# Fitting a nanobody to an alanine-rich surface

Alanine gives a binder little to hold. Its side chain is a single methyl group, so an alanine-rich surface offers shallow hydrophobic patches, with hydrogen bonding left largely to the backbone. That is the problem at this site on an M10 family metallopeptidase C-terminal domain-containing protein from Hyphomicrobiales. All structures and outcomes here are computed predictions, not measurements.

Target sequence: GEGDDVMTGGNGNDTFVFAAGFGKDTITDFSAGAGATDIVQFDHTIFADYAAVLAAAAQVGADTIITVDADNSLTLKNVSLSNLHQDDFRFVS

Starting nanobody: EVQLVESGGGLVQTGDSLRLSCAASGSVSSKWTRAWFRQAPGKQRELVARVDGDGITNYADFAKVRFTISRDTAKQTVYLQMSSLRPEDTAVYYCAVLKPASLYWGQGTQVTVSS

Modelled complex:
């Protein structure tokens, strides 16, 4: 949702949904990688595909931060940028 | 429309250095992120390095020590300095510009590193 959110999905398959203007959000337990079951879903107006996400992503300490603009970013706590995979993301209209 | 032209690829030997260039023209903003990706035969295209409009860089793990991305804003050109090249660096290297939401791609330049 809007505002700066901290999210924990827990066990199981989680989908984290982000629309334009989502703010500065953090996911504390995202399970990244091929065959991983957690998904970050972006509205296609934010990112059209996985390569755009990678171009916007940076490793900051132990975390991956995906930056849309000064007001909108997603932090994946304790996720190495090298562990991201196209299976971790979905892009919807 | 954005146009990207890569140059500087070629055949080199293990341990050599190579500098790739990518000139952008058309409707391109200096604030947009520039990136290098590469694609080896049979593999997915992967990020090598990127630099944003403020000059902040980020690198894939394999590139952190051996590769340097830089830009010349006046020429709308981004560079990839590659050092200590290895056969596993053999790939087509693609320049890209992140125009919000989407990447625009160059046609690629082949880098081949012989043992």
């Amino acid at each position: 949702g809007e505002g700066d959110d901290v999210m924990t999905g827990g066990n199981g398959n989680d989908t984290f949904v982000f629309a334009a203007g989502f703010g500065k959000d953090t996911i504390t337990d995202f399970s990244a990688g091929a065959g991983a079951t957690d998904i970050v879903q972006f509205d296609h107006t934010i990112f059209a595909d996985y390569a755009a996400v990678l171009a916007a992503a940076a490793q900051v300490g132990a975390d991956t931060i995906i930056t849309v603009d000064a007001d909108n970013s997603l932090t994946l706590k304790n996720v190495s940028l090298s562990n991201l995979h196209q299976d971790d993301f979905r892009f919807v209209s | 429309e954005v146009q990207l032209v890569e140059s500087g690829g070629g055949l080199v030997q293990t341990g050599d250095s190579l500098r790739l260039s990518c000139a952008a023209s058309g409707s391109v903003s200096s604030k947009w992120t520039r990136a290098w990706f590469r694609q080896a035969p049979g593999k997915q295209r992967e990020l090598v390095a990127r630099v944003d409009g403020d000059g902040i860089t980020n690198y894939a793990d394999f590139a952190k020590v051996r590769f340097t991305i830089s830009r010349d804003t006046a020429k709308q050109t981004v560079y990839l300095q590659m050092s200590s090249l290895r056969p596993e660096d053999t790939a087509v290297y693609y320049c890209a510009v992140l125009k919000p939401a989407s990447l625009y791609w160059g046609q690629g330049t082949q880098v081949t590193v012989s043992s």

Numbering runs sequentially along each chain, without an antibody numbering scheme. The site comprises the target's H44–A48 loop, a helix bearing A51, A52, L54, A55 and A56, and neighbouring strands. The nanobody meets it with both framework and CDR loop residues.

Every mutation is in the nanobody. Each candidate is built from the current lead, initially the starting design, and compared with it.

## 1. N58K and L103H

N58 in CDR2 rests against target A58, while L103 in CDR3 covers A51 and A52 on the target helix. Against the current lead, the pair likely loses on binding. No reliable pose emerges. Added charge or polarity may suit these methyl groups poorly, but neither mutation can be blamed individually.

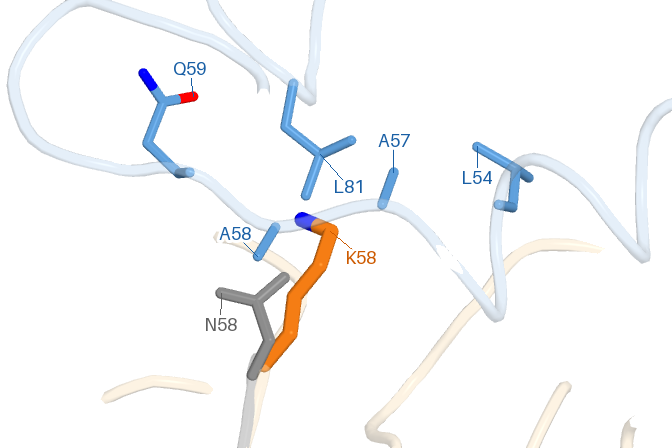
N58K, overlaid on the earlier pose near target A57, A58 and Q59, with the old side chain gray, the new one orange and target residues blue. Each close-up shows one of several predicted models, with close polar atoms joined by dashes; the discussion ignores those that don't recur across predictions.

## 2. A101L

A101 in CDR3 makes a backbone-to-backbone hydrogen bond with target A48. Swapped into the current lead, leucine severely impairs predicted binding, and the model cannot place the nanobody with confidence. That bond requires a close approach, which a larger side chain may obstruct.

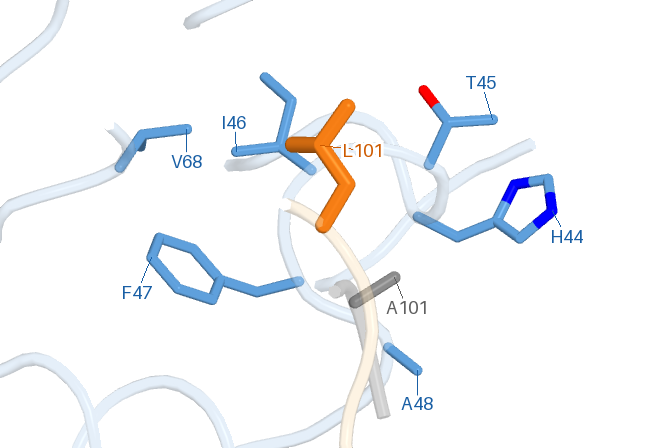
A101L beside the target's H44–A48 loop and V68.

## 3. L103E

This candidate puts glutamate in place of the leucine covering target A51 and A52. The mutation is predicted to destabilize the complex, and the pose is uncertain. A carboxylate would probably pay to shed water against these alanines, and the target's nearby D49 could repel it.

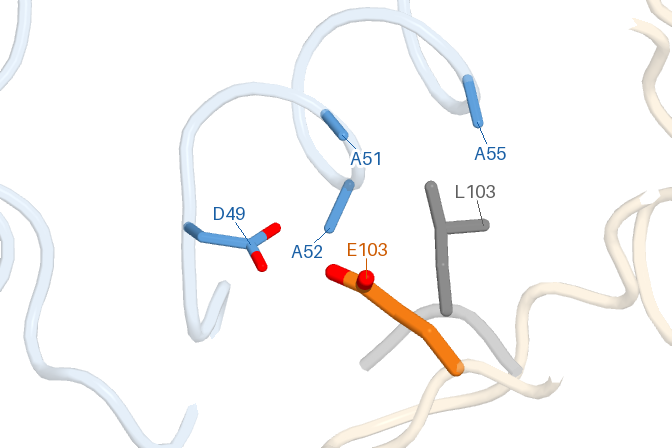
L103E, overlaid on the earlier pose near target D49, A51, A52 and A55.

## 4. P100Y and A101P

In CDR3, P100 has no consistent contact with the target, and A101 holds the backbone bond to target A48. Against the current lead, this pair likely wins on binding, and both mutations carry forward.

Y100 lies against target F47 and V68 and hydrogen-bonds to the backbone of T67. P101 keeps the A48 bond and nestles along target T45 through A48. The aromatic ring plausibly adds hydrophobic contact while the compact proline steadies CDR3, though their contributions cannot be separated.

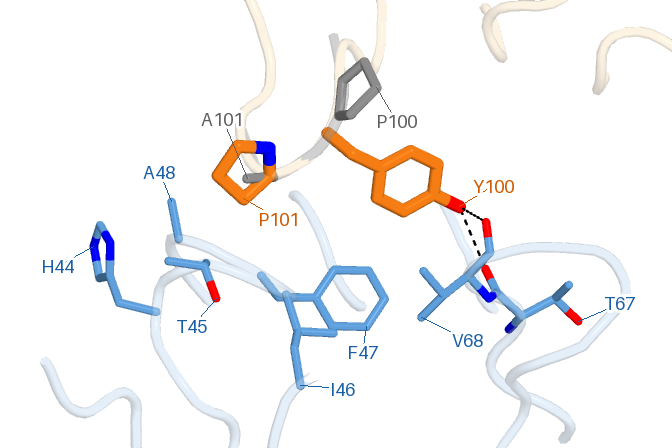
P100Y and A101P with the target's H44–A48 loop, T67 and V68.

## 5. T33N

T33 in CDR1 only grazes target A55. Swapping in asparagine boosts predicted binding, and this candidate becomes the current lead.

N33 hydrogen-bonds to the backbone of target A55, while a bond from the nanobody's N58 to the backbone of target A57 disappears. Asparagine's amide probably reaches a backbone partner that the shorter threonine cannot.

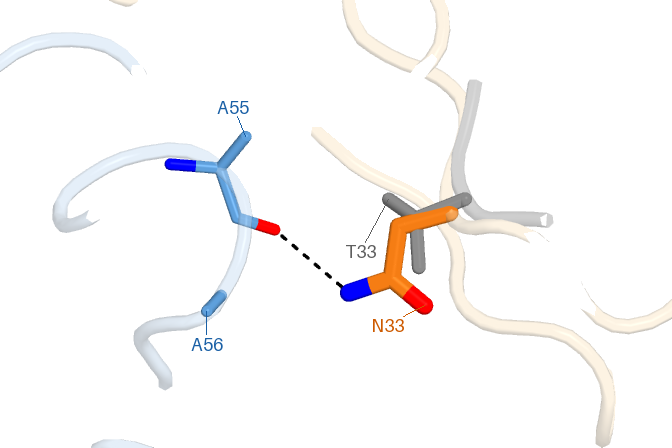
T33N next to target A55 and A56.

## 6. L98I

L98 in CDR3 sits across A52, A55 and A56 of the target helix. Isoleucine is predicted to destabilize the complex sharply, leaving no dependable pose. The two residues are isomers, so shape is the likely issue: isoleucine branches closer to the backbone and may fit the alanines poorly.

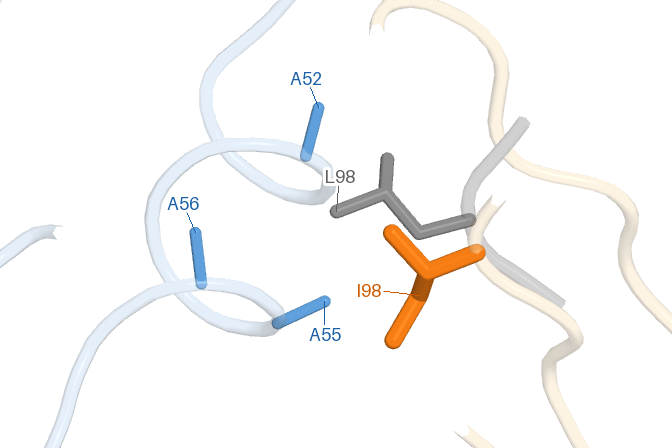
L98I with target A52, A55 and A56.

## 7. R50K and L103V

R50 in CDR2 leans on target A55 and hydrogen-bonds to the backbone of A57. In the current lead, L103 touches target A51, A52 and A55. The pair likely loses on binding by a wide margin, with no trustworthy pose. Lysine lacks arginine's broad hydrogen-bonding group and valine lacks leucine's reach, so either could be responsible.

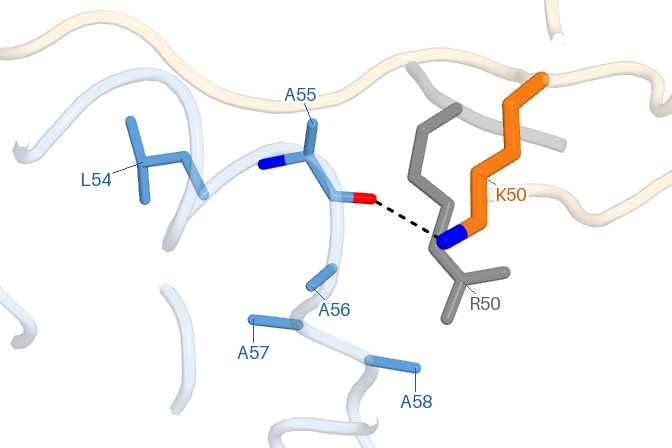
R50K beside target residues L54 through A58.

## 8. Y100L and P101A

Y100 contacts target F47 and V68, with hydrogen bonds to the T67 and V68 backbone. P101 lines target T45 through A48. Together, the swaps do not appreciably alter predicted binding, and the current lead stays.

L100 merely brushes target I46, and the nanobody's L103 loses touch with target A55. A101 keeps the A48 backbone bond and still fits against target T45, I46 and F47. That preserved fit may help, but the contacts do not fully explain the tie.

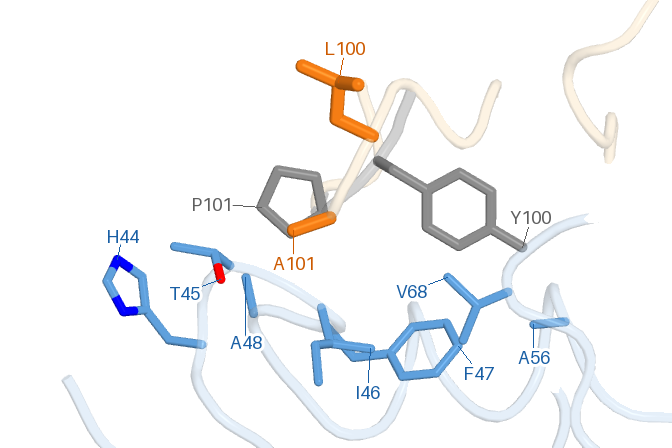
Y100L and P101A near the target's H44–A48 loop, A56 and V68.

## 9. L98A and P101A

Here alanine replaces both L98, which covers target A52, A55 and A56, and P101, which follows the target loop. The computed complex is greatly destabilized, and its pose is unresolved. P101A was tolerated in candidate 8, albeit with another partner, so suspicion falls on L98A leaving the helix uncovered.

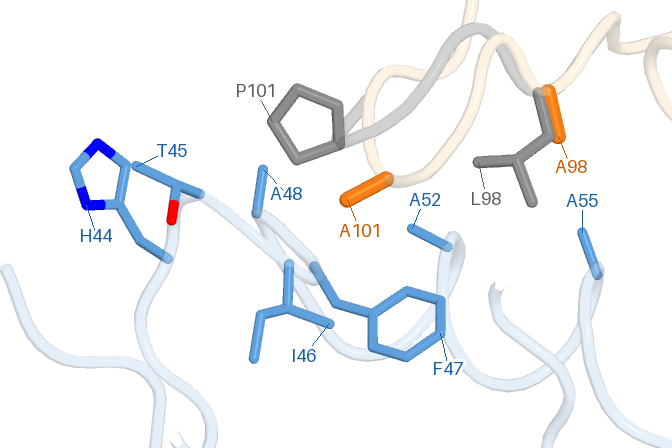
L98A and P101A, overlaid on the earlier pose near the target's H44–A48 loop, A52 and A55.

## 10. Y100V and L103F

Y100 rests on target F47 and V68, and L103 on target A51, A52 and A55. Against the current lead, the pair likely loses heavily on binding. The model finds no convincing pose. Valine may be too short or phenylalanine too bulky, and this candidate cannot distinguish the two.

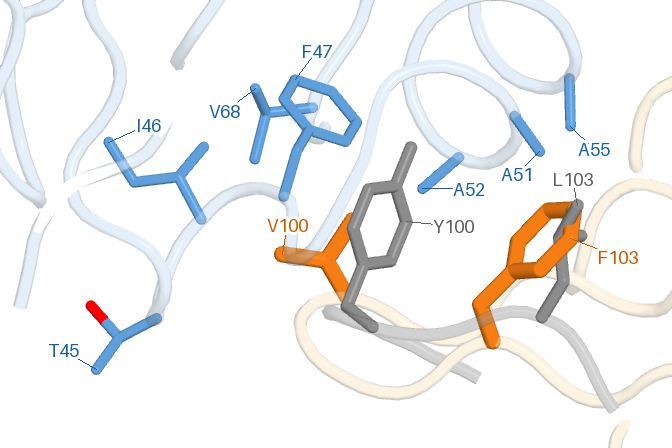
Y100V and L103F with target F47, V68, A51, A52 and A55.

## 11. L103A

This mutation trims the leucine over target A51, A52 and A55 to a methyl group. The swap severely impairs predicted binding.

A103 makes no lasting contact, and the nanobody shifts. Its R50 moves from target A55 to L81, its N58 leaves target A58, and its L98 leaves target A52. Y100 gains contact with target A55 and a bond to the I46 backbone, evidently without making up the loss. L103 seems to help seat the whole interface.

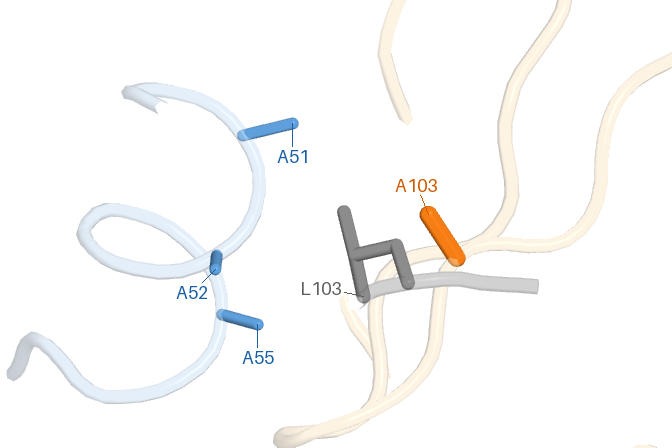
L103A opposite target A51, A52 and A55.

## 12. L98Y

Tyrosine replaces the leucine spanning target A52, A55 and A56. The mutation is predicted to destabilize the complex badly, and no credible pose remains. The ring is probably too large here. Alongside the isoleucine and alanine variants, this suggests a close match to leucine's size and shape.

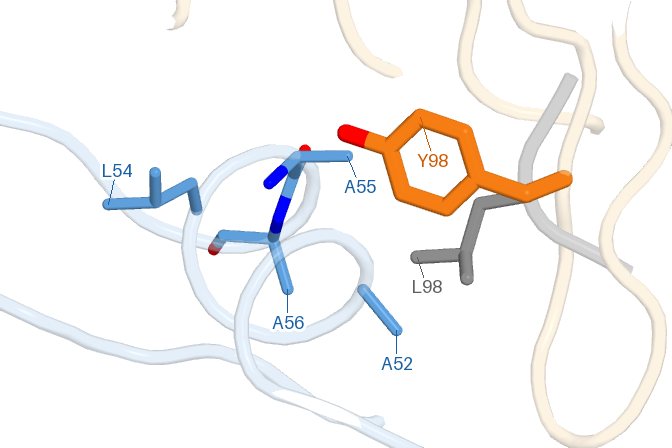
L98Y, overlaid on the earlier pose near target A52, L54, A55 and A56.

## 13. P101I and S102F

P101 hugs the target loop and bonds to the A48 backbone, while its CDR3 neighbour S102 just skims target A48. The pair likely loses on binding by a large margin, and the pose is unreliable. Crowding at 101 would echo A101L, although the phenylalanine could also interfere.

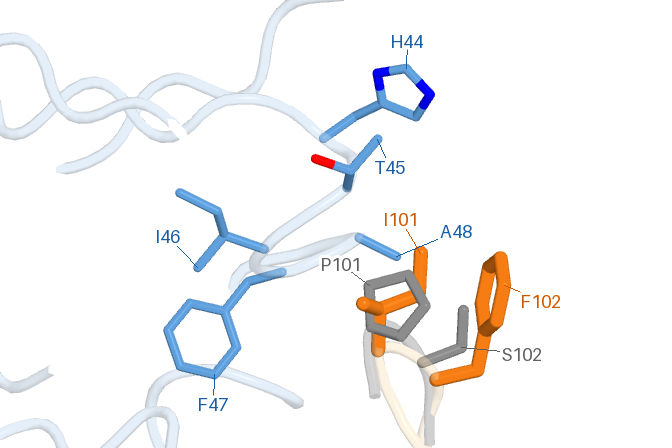
P101I and S102F alongside the target's H44–A48 loop.

## 14. Y100F and S102V

Y100 covers target F47 and V68 and bonds to the T67 and V68 backbone, whereas S102 has only slight contact with target A48. Swapped into the current lead, these mutations boost predicted binding, and both carry forward.

F100 retains the F47 and V68 contacts without the hydrogen bonds, so those bonds appear dispensable. V102 still only skims A48. Losing the hydroxyls may lower the cost of shedding water, but the contacts neither explain the gain nor assign it to one mutation.

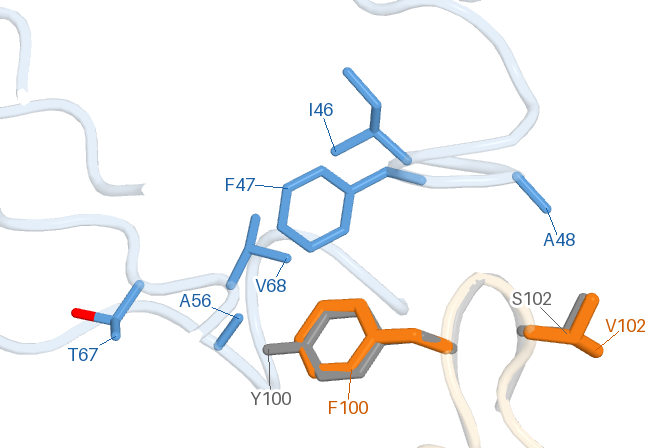
Y100F and S102V near target I46, F47, A48, T67 and V68.

## 15. F100L and L103Y

F100 sits against target F47 and V68, and L103 against target A51, A52 and A55. The double mutation is predicted to destabilize the complex strongly, with no well-defined pose. Tyrosine may crowd the helix, though this pair alone cannot show that.

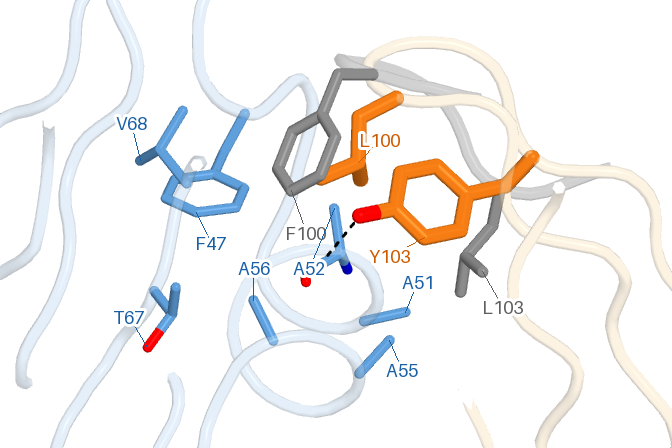
F100L and L103Y with target F47, V68, A51, A52 and A55.

## 16. F100L

Now only the ring touching target F47 and V68 is replaced. Against the current lead, F100L likely ties on binding, and the lead keeps F100.

Leucine reaches the same target residues, suggesting that this patch does not require an aromatic partner. The tie also points to L103Y as the trouble in candidate 15.

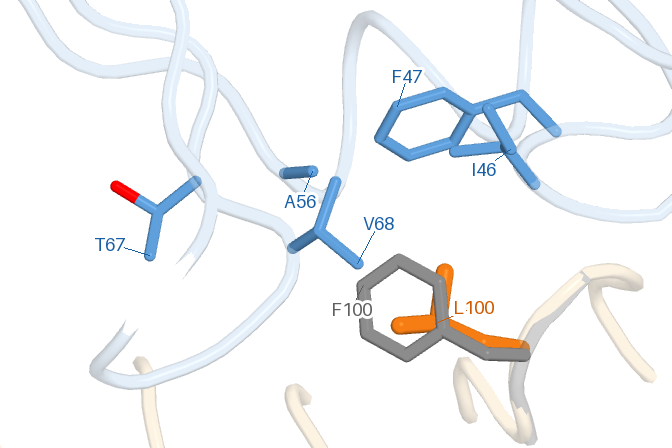
F100L near target I46, F47, T67 and V68.

## 17. L103F

Phenylalanine replaces the leucine over target A51, A52 and A55, with nothing else changed. The swap drastically impairs predicted binding, and the model settles on no reliable pose. Hydrophobicity alone seems insufficient, since a rigid ring probably cannot lie on these alanines as leucine does.

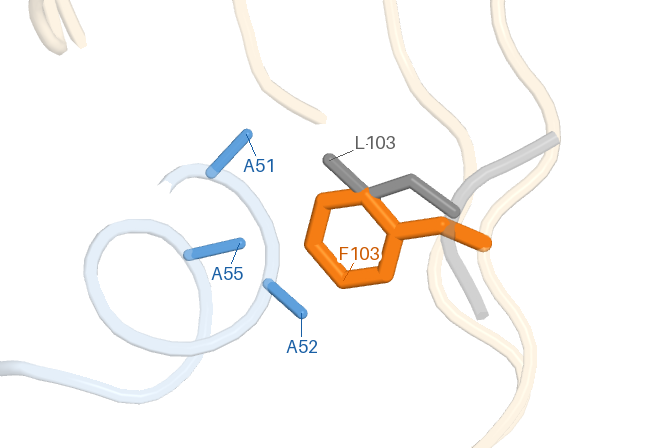
L103F facing target A51, A52 and A55.

## What this target wants

The best design is candidate 14, which differs from the start by T33N, P100F, A101P and S102V. It is predicted to bind far better than the starting nanobody, and its interface is modelled with confidence.

Final nanobody: EVQLVESGGGLVQTGDSLRLSCAASGSVSSKWNRAWFRQAPGKQRELVARVDGDGITNYADFAKVRFTISRDTAKQTVYLQMSSLRPEDTAVYYCAVLKFPVLYWGQGTQVTVSS

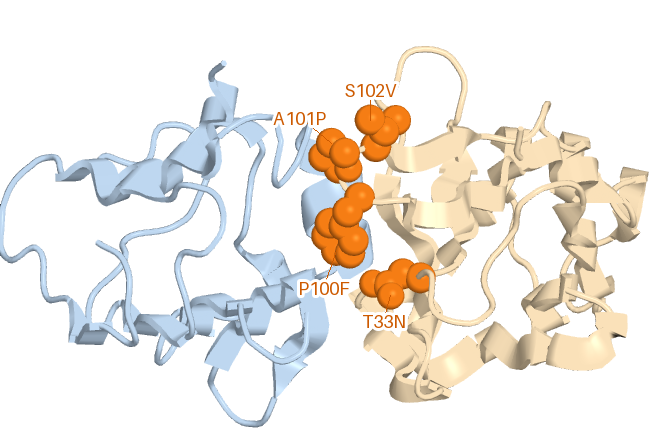
The final complex, with the target pale blue, the nanobody pale orange and side chains that differ from the start as orange spheres.

Above all, the predictions favor leucine at nanobody positions 98 and 103, covering the alanines of the target helix. Framework residues F37, L47 and W105, never varied, extend that cover over target A51 and L54.

Beside the target loop, they favor a compact proline or alanine at 101, preserving the backbone bond to A48. Position 100 suits a sizeable hydrophobic residue facing target F47 and V68, with phenylalanine and leucine about equal. V102 is compatible, though its own contribution is unknown.

The favored polar contacts mostly address the target's backbone: nanobody N33 bonds to A55, R50 to A55 through A57, and N58 to Q59. The nanobody's D61 also bonds to target S82. Of these, only N33 was tested alone.

The predictions argue against bulk at 101, against reshaping either key leucine, and against charge, rings or truncation at 103. On this shallow surface, they favor closely fitted hydrophobic side chains bordered by hydrogen bonds to the backbone.